The target was heme exporter protein A from Pseudofulvimonas gallinarii, possibly represented here by a single domain. The site comprised a leucine-rich stretch running from the end of a helix into a loop, together with neighbouring strands and loops. All structures and binding effects described here were model predictions, and experiments might show otherwise.

Target sequence: MAGLNSELPPLLVTRGLAFGYDEHGMFRDLDLCLRPGTGLVLCGSNGSGKSTLLRLLAGLLLPDSGSIERAIEHTTGEPVALAWHGHHLGLKTGLSVIENLRWSGGMHERRRRMTPASALETVGLDGFEHVPTRELSAGQRKRVALARLLLSPAPLWLLDEPYANLDPRGAQLVDRLIGHHLRNGGSVVLSVHRPDQAAFEGPRQLLDLDALP

Starting sequence of the 92-residue minibinder: MFREILEEAERDAEAEREEYKDDPDKAVRILEHHIRELAELIKEAGPNPTEEQKKRLLKIAISIAAAFKDLGSISEDEYEELKEEYKRRMSR

Backbone model:
């Protein structure tokens, strides 16, 4: 019951957020509120600012004005963790699948939601643990990156075009991973070209960056 | 002058890496602390940060970006592009 209450504190809030690469600006006065168990789907044309907004939310870009706040973990005093999944997969091509998972996404063994073996099974790469990543297809490399995301304990996911360059089976995998994450009280911000690309289950908000003033 | 601040920020980030390279839980906590510091300083500074605030913003941003790079979340090229963007913003 408590996990379904809309009065739970938001995981991520922006207030009056403004940013631009030049004097024309890209965002002004952008207010966002992302609650536990919900998704925020960013859509819009290329150049509308989807990746830029994700980078702002991740702390990789500095806003011109406004604020970006994440919920504070009471026991540590730090913001809730975030996990980033972008165009760069971050895989060392000379390392095996399992070696990549242990370093880049599996450093938090005691706090992981699942084992590396289970994550690989979930993404359809069981049995590939010792294969060098340079020998994988592009789709298989993306599945390794998704397994890394699963290993993260982060309740907040920031995903830049997670459906890009996937066949229908891969897109369904992304939908299942997001749906499961939301059911467990996590949240996600993700970018898509079209709203219908995101078919995951769970509550969502849509933000069309082309429709901003 | 800005180049010296950038170099200092990178040295600080490298030293911080030595603190967490063998402790992934500490790495995540340090990153999350920097993100909090960034958010608080942005809110405090508003649209016209002082030169002291600009220096602090840059150092925090570099620490965040370096951690993302070390975790494999962004590429070395992407890290360099972010540094150039920080440089442009601090020059405005």
């Amino acid at each position: 019951m408590a996990g379904l209450n809309s009065e739970l504190p938001p995981l991520l809030v922006t207030r009056g957020l403004a940013f631009g690469y030049d004097e024309h600006g890209m965002f002004r006065d952008l207010d966002l509120c992302l609650r536990p168990g919900t998704g925020l789907v960013l859509c819009g044309s290329n150049g509308s600012g989807k990746s830029t907004l994700l980078r702002l939310l991740a702390g990789l870009l500095l806003p011109d004005s406004g604020s970006i706040e994440r919920a504070i973990e009471h026991t540590t005093g730090e913001p809730v963790a975030l996990a980033w999944h972008g165009h760069h997969l971050g895989l060392k091509t000379g390392l095996s699948v399992i070696e990549n998972l242990r370093w880049s996404g599996g450093m938090h063994e005691r706090r992981r939601r699942m084992t590396p073996a289970s994550a690989l099974e979930t993404v359809g790469l069981d049995g590939f643990e010792h294969v060098p990543t340079r020998e994988l297809s592009a789709g298989q490399r993306k599945r390794v990156a998704l397994a890394r995301l699963l290993l993260s304990p982060a309740p907040l996911w920031l995903l830049d075009e997670p459906y890009a360059n996937l066949d229908p089976r891969g897109a369904q995998l992304v939908d299942r991973l997001i749906g499961h994450h939301l059911r467990n009280g996590g949240s996600v911000v993700l970018s898509v070209h079209r709203p219908d690309q995101a078919a995951f289950e769970g509550p969502r908000q849509l933000l069309d960056l082309d429709a901003l003033p | 002058m800005f180049r010296e601040i950038l170099e200092e920020a990178e040295r600080d980030a490298e030293a911080e890496r030595e603190e967490y390279k063998d402790d992934p839980d500490k790495a995540v906590r340090i990153l999350e602390h920097h993100i909090r510091e960034l958010a608080e300083l942005i809110k405090e500074a508003g649209p016209n940060p002082t030169e002291e605030q600009k220096k602090r913003l840059l150092k925090i941003a570099i620490s965040i970006a370096a951690a993302f790079k070390d975790l494999g979340s962004i590429s070395e090229d992407e890290y360099e592009e972010l540094k150039e963007e920080y440089k442009r913003r601090m020059s405005r």

The binder initially met the target through its second, third and fourth helices and adjoining loops. Each round mutated the current lead, at first the starting design, and was compared with it. Mutations were carried forward only when they produced a new lead.

Round 1 changed binder glutamate 85 to leucine, at a fourth-helix position that lay against target Tyr21. The ranking was essentially unchanged. Leucine also rested on Tyr21, suggesting that this contact did not need a charge.

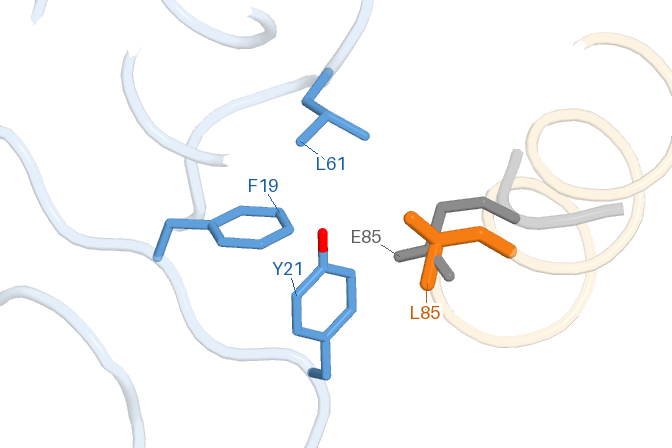
Glutamate 85 to leucine near target Phe19, Tyr21 and Leu61, with the old side chain gray, the new one orange and target residues blue. Each close-up shows one of several predicted models, with close polar atoms joined by dashes; the text counts only contacts that most of the models share.

Round 2 combined alanine 61 to leucine with serine 73 to leucine. The third-helix alanine had grazed target Leu62, while the loop serine touched target Trp84 and hydrogen-bonded to it through the backbone. Computed binding went up, making this the current lead. Binder Leu73 kept both interactions, Leu61 lightly contacted the target from Gly59 to Leu62, and binder Ile42, Leu57 and Ile64 gained packing on that stretch. Fuller hydrophobic burial probably helped, although neither mutation was tested alone.

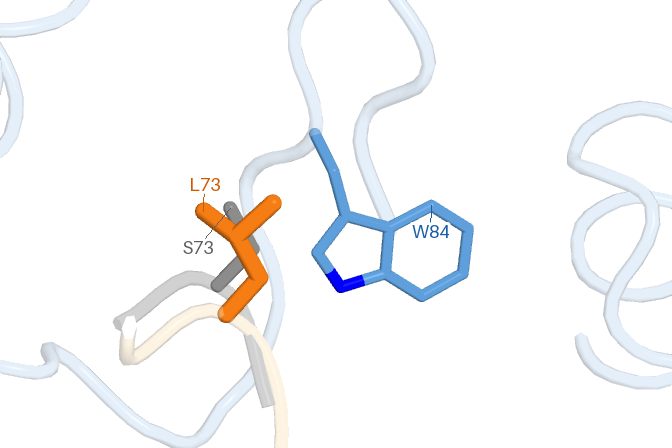
Serine 73 to leucine beside target Trp84.

In round 3, histidine 33 to lysine accompanied leucine 82 to glutamine. The second-helix histidine had brushed target Glu78, and the fourth-helix leucine sat against target Leu60 and Leu61. The design ranked far lower. Lysine found no stable partner, and glutamine replaced the packing with a hydrogen bond to the target Leu60 backbone, plausibly a poor exchange on a nonpolar surface.

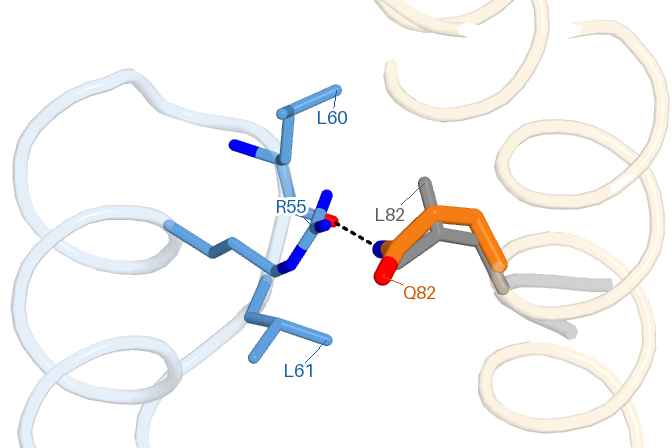
Leucine 82 to glutamine with target Arg55, Leu60 and Leu61.

Round 4 mutated tyrosine 86 to arginine in the fourth helix, where the tyrosine had both packed against target Leu60 and hydrogen-bonded to its backbone. A large predicted loss followed. Arginine preserved the bond but not the packing, and binder Arg89 lost its bonds to the backbone of target Leu62 and Pro63. The ring apparently supplied support that a flexible, charged chain could not.

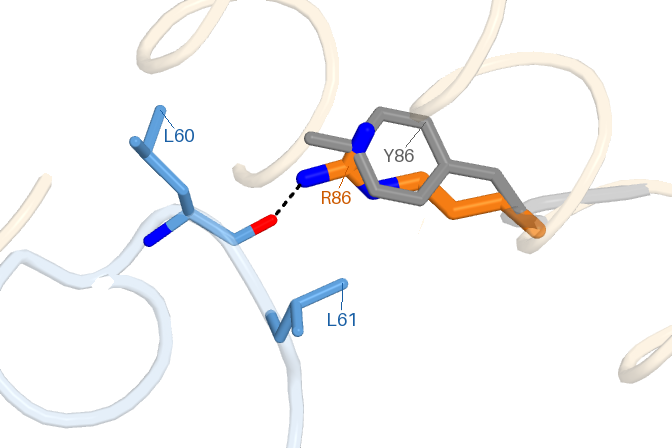
Tyrosine 86 to arginine beside target Leu60 and Leu61.

Round 5 introduced arginine 88 to lysine and arginine 92 to leucine near the binder's C-terminus. The former had only skimmed target Tyr21, and the latter formed a salt bridge with target Asp64. Computed binding held level. Neither replacement made a lasting contact, so the original interactions appeared dispensable, though new ones elsewhere may have compensated.

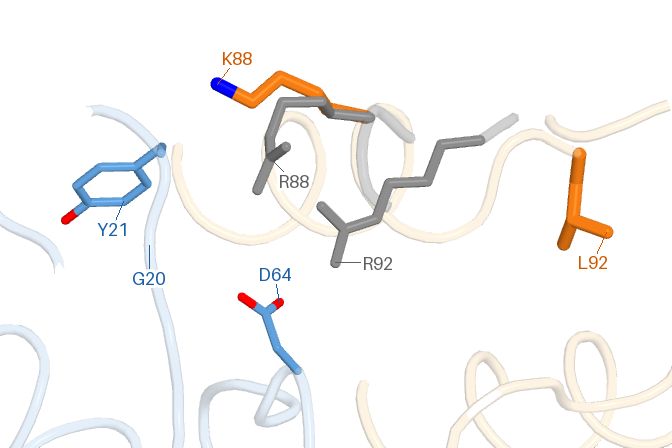
Arginine 88 to lysine and arginine 92 to leucine near target Gly20, Tyr21 and Asp64.

Round 6 paired glutamate 78 to methionine with arginine 88 to glutamate, both in the fourth helix. Binder Glu78 had formed a salt bridge with target Arg55, and Arg88 lay at the edge of target Tyr21. This variant ranked lower. Methionine merely leaned on Arg55, and Glu88 had no steady contact. Losing the charge pair may have mattered even though binder Glu81 took up a bridge to Arg55, but packing on target Gly59, Trp84 and His88 was also reduced.

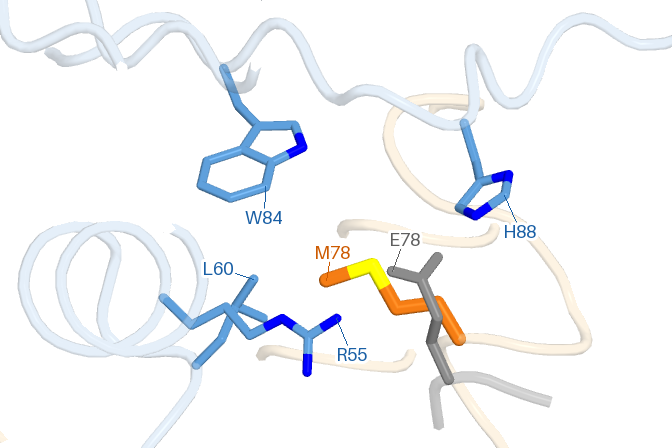
Glutamate 78 to methionine with target Arg55, Leu60, Trp84 and His88.

Round 7 made the mutations isoleucine 74 to asparagine and glutamate 78 to aspartate. The loop isoleucine had lightly touched target Leu60, Trp84 and His88, while the glutamate paired with target Arg55. Computed binding went down. Asparagine retained only a faint Leu60 contact, and aspartate packed and hydrogen-bonded with His88 instead of bridging to Arg55. The shorter acid may have lacked the reach, although the polar residue at 74 could also have contributed.

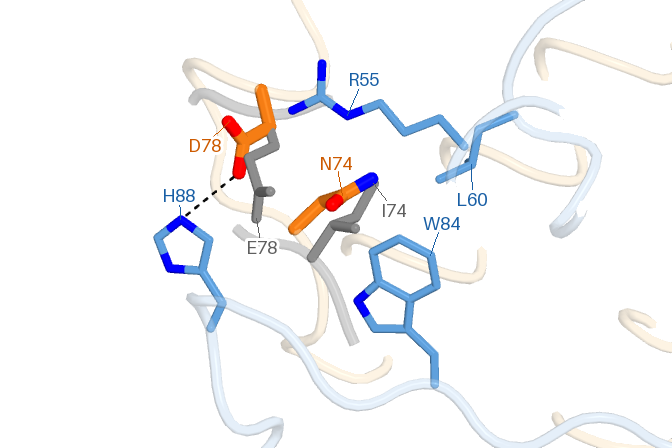
Isoleucine 74 to asparagine and glutamate 78 to aspartate among target Arg55, Leu60, Trp84 and His88.

In round 8, phenylalanine 68 to methionine was joined by leucine 82 to alanine. The third-helix phenylalanine had nestled against target Ala58, Leu60 and Trp84, and the leucine against target Leu60 and Leu61. The predicted loss was large. The binder could not be placed reliably, leaving its new contacts unknown. Removing both a ring and a bulky aliphatic group may have undermined the packing around target Leu60.

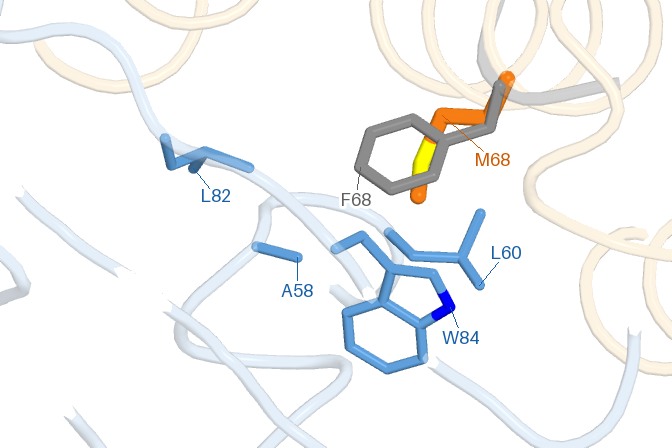
Phenylalanine 68 to methionine with target Ala58, Leu60, Leu82 and Trp84.

Round 9 tested leucine 38 to valine with leucine 61 to isoleucine. Binder Leu38, in the second helix, had rested on target Gly59, and binder Leu61 skirted target Gly59 through Leu62. The pair ranked much lower. Isoleucine packed against target Leu60 and Leu62, but valine only grazed Leu62, and binder Ile42 and Ile64 lost contacts with this stretch. Branching close to the backbone may have disturbed the fit of the two helices.

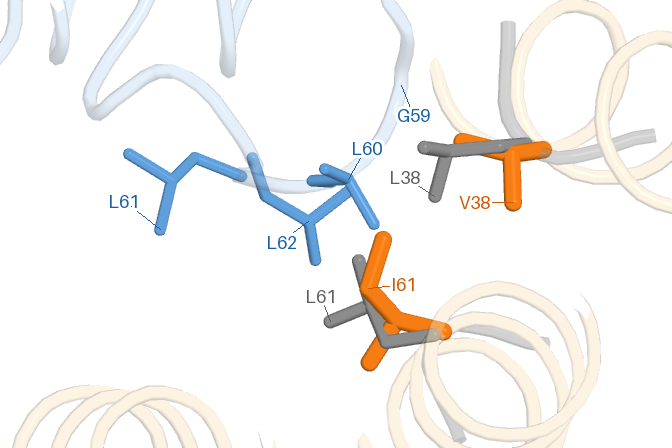
Leucine 38 to valine and leucine 61 to isoleucine along target Gly59, Leu60, Leu61 and Leu62.

Round 10 changed leucine 71 to alanine, at a third-helix position in marginal contact with target Trp103. There was no clear predicted gain or loss. Alanine just reached target Gly90, and the position appeared to be peripheral.

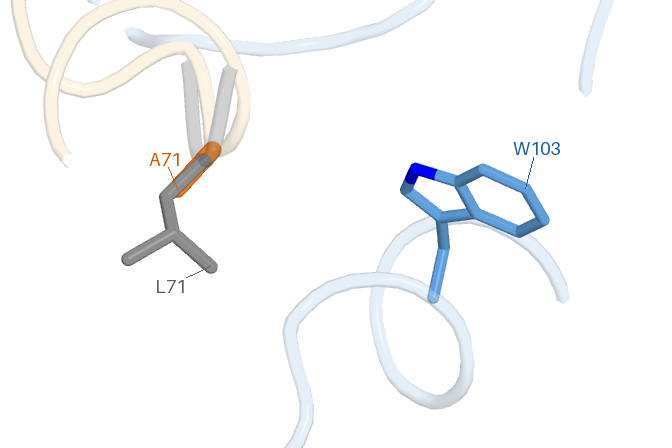
Leucine 71 to alanine near target Trp103.

Round 11 changed phenylalanine 68 to tyrosine, altering the ring that lay against target Ala58, Leu60 and Trp84. The design ranked higher and became the current lead. Tyrosine kept that packing and added a hydrogen bond to the Ala58 backbone, while binder Ile74 settled onto target Leu60. The hydroxyl probably helped by satisfying a backbone polar group without sacrificing the aromatic fit.

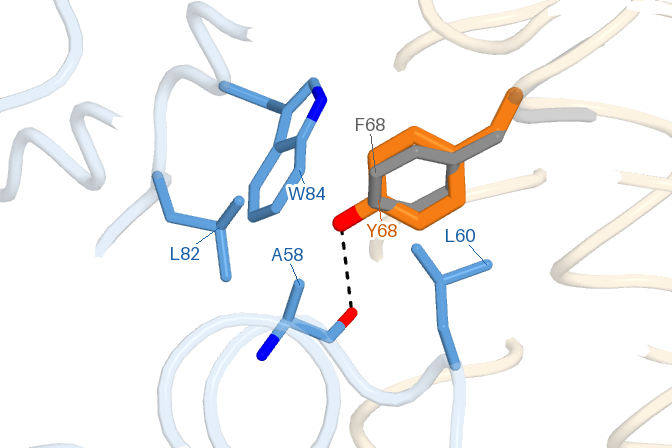
Phenylalanine 68 to tyrosine with target Ala58, Leu60, Leu82 and Trp84.

Round 12 combined arginine 36 to leucine with glutamate 78 to tyrosine. The second-helix arginine had touched target Pro79 and formed a salt bridge with target Glu78, while the binder's own Glu78 bridged to target Arg55. The result was a predicted loss. Leucine kept only the Pro79 contact, and tyrosine hydrogen-bonded to Arg55 and lay against it and target His88. These neutral contacts seemingly did not make up for the missing charge pairs.

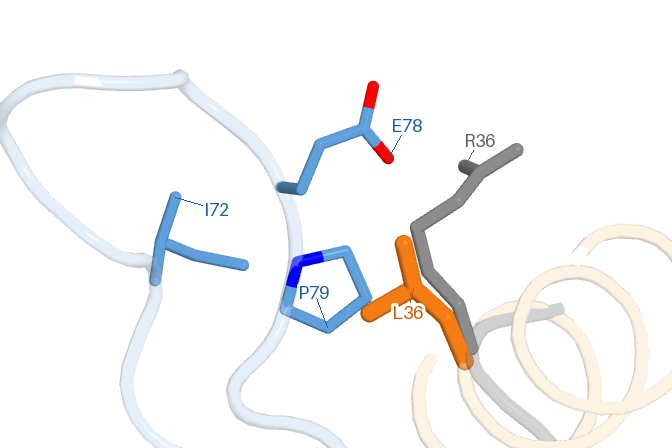
Arginine 36 to leucine near target Ile72, Glu78 and Pro79.

Round 13 introduced isoleucine 42 to glutamine and arginine 89 to lysine. The second-helix isoleucine had packed on target Leu62 and Pro63. The fourth-helix arginine touched Leu62, bonded to the backbone of both residues and paired with target Asp64. The ranking stayed about the same. Glutamine kept the packing and added a bond to the target Gly66 backbone. Lysine retained the Asp64 bridge while shifting to target Phe19 and the Gly20 backbone, so the exchanges may have balanced out.

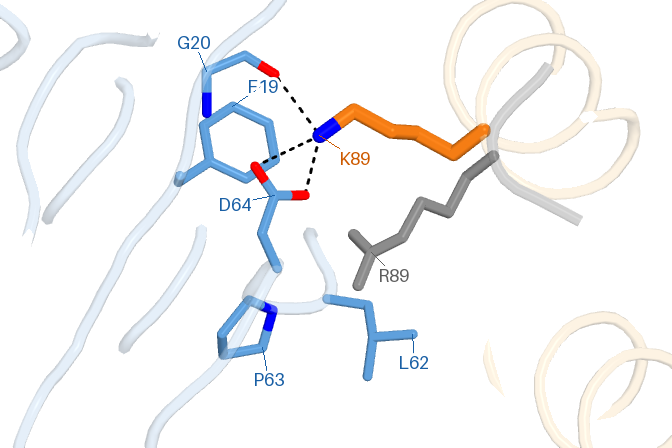
Arginine 89 to lysine with target Phe19, Gly20, Leu62, Pro63 and Asp64.

In round 14, tyrosine 68 to phenylalanine came with leucine 73 to glutamate. The tyrosine had packed on target Ala58, Leu60 and Trp84 and bonded to the Ala58 backbone, and the leucine's backbone bonded to Trp84. Computed binding fell sharply. Phenylalanine kept the packing and reached target Leu82 but lost the hydrogen bond, whereas glutamate kept the backbone bond and lay against Trp84. The missing hydroxyl probably contributed, as round 11 suggested, and an acid beside the tryptophan may have added to the cost.

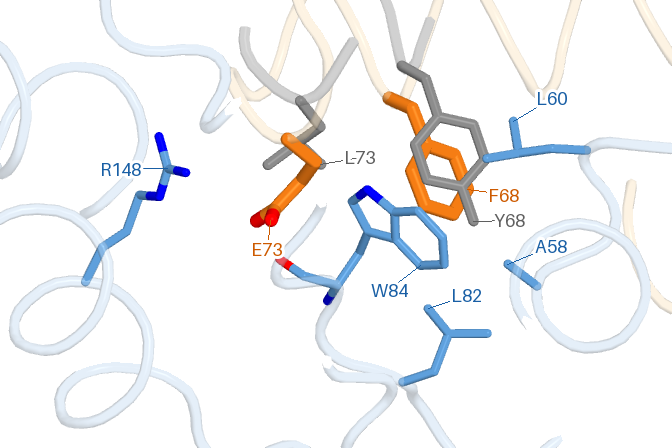
Tyrosine 68 to phenylalanine and leucine 73 to glutamate with target Ala58, Leu60, Leu82, Trp84 and Arg148.

Round 15 paired leucine 57 to valine with glycine 72 to phenylalanine. The third-helix leucine had contacted target Leu62, and the loop glycine passed close to target His88, Leu89 and Gly90. This design ranked far lower. Valine still met Leu62 and phenylalanine reached target Gly90, Lys92 and Trp103, so the new contacts did not explain the loss. The loop may have needed a backbone shape favored by glycine, and binder Leu38 also left target Gly59.

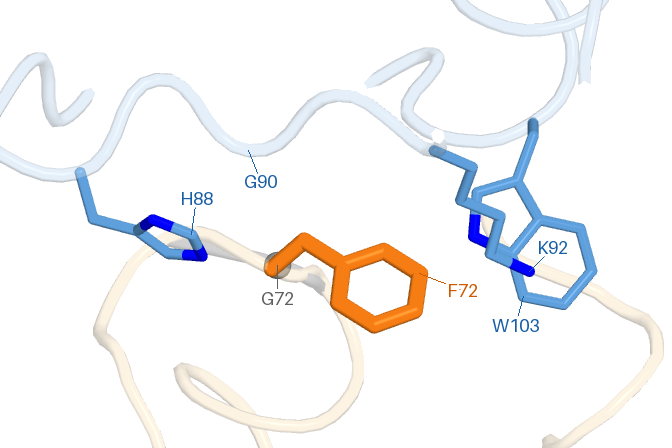
Glycine 72 to phenylalanine with target His88, Gly90, Lys92 and Trp103.

Round 16 combined glutamate 85 to glutamine with arginine 89 to lysine. The glutamate had rested on target Tyr21, and the arginine engaged target Leu62, Pro63 and Asp64. Computed binding hardly moved. Glutamine touched target Tyr21 and Leu61, while lysine again met target Phe19 and Gly20 and kept the Asp64 bridge, suggesting that either basic residue could serve.

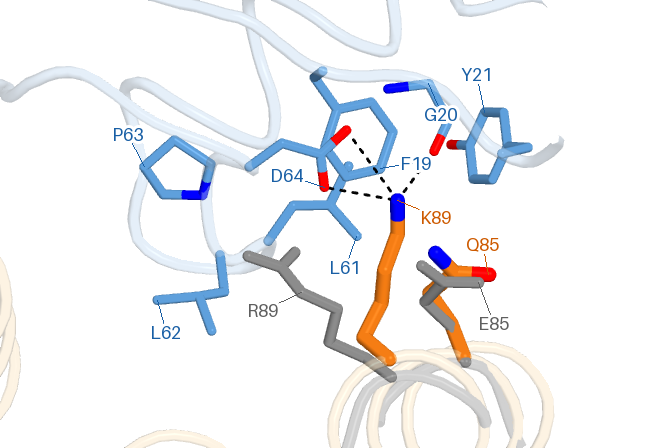
Glutamate 85 to glutamine and arginine 89 to lysine near target Phe19, Tyr21, Leu62 and Asp64.

Round 17 introduced alanine 39 to phenylalanine and serine 75 to aspartate. The second-helix alanine had scarcely reached target Ile68, and the loop serine lay against target His88. A predicted gain made this the current lead. Phenylalanine packed against target Leu57, Gly59 and Ile68, and aspartate added a hydrogen bond to His88, although binder Leu73 lost its backbone bond to target Trp84. Filling nonpolar space and pairing the histidine could each have helped, and their effects were not separated.

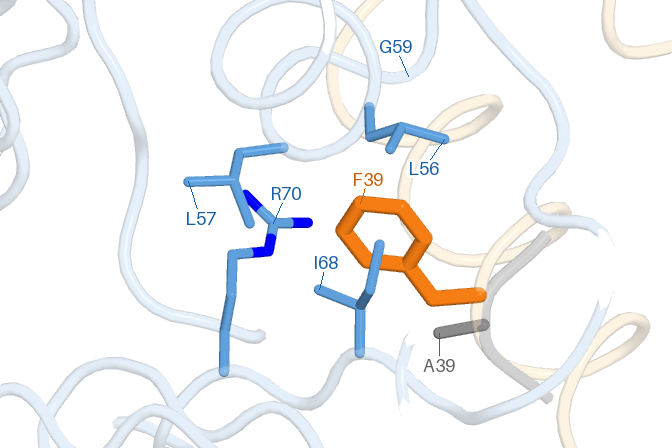
Alanine 39 to phenylalanine with target Leu56, Leu57, Gly59, Ile68 and Arg70.

The round 17 design was the best overall, carrying Phe39, Leu61, Tyr68, Leu73 and Asp75 as its changes. It ranked far higher than the starting design, and its interface was predicted with confidence.

Final binder sequence: MFREILEEAERDAEAEREEYKDDPDKAVRILEHHIRELFELIKEAGPNPTEEQKKRLLKILISIAAAYKDLGLIDEDEYEELKEEYKRRMSR

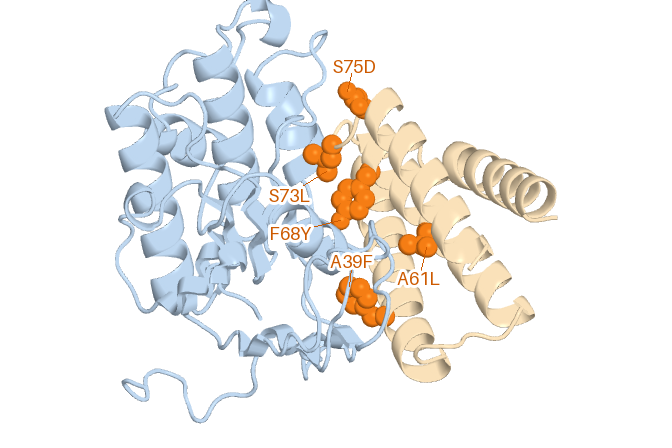
The final complex, with the target pale blue, the binder pale orange and side chains that differ from the start shown as orange spheres.

Taken together, the predictions favored hydrophobic coverage of the target from Leu57 to Pro63 and around Trp84, using binder Leu38, Phe39, Leu61, Leu73 and Leu82. Single mutations gave the clearest support for tyrosines at binder positions 68 and 86, each combining ring packing with a hydrogen bond to the target backbone. Paired mutations pointed less directly to glycine at 72, aspartate at 75 facing target His88, and glutamate at 78 facing target Arg55. Binder positions 71, 85 and 92 appeared tolerant, and 89 accepted either arginine or lysine opposite target Asp64. The predictions argued against arginine at 86 and, with less certainty, against shrinking the core side chains, placing polar ones at 74 or 82, burying an acid at 73, or adding bulk at 72.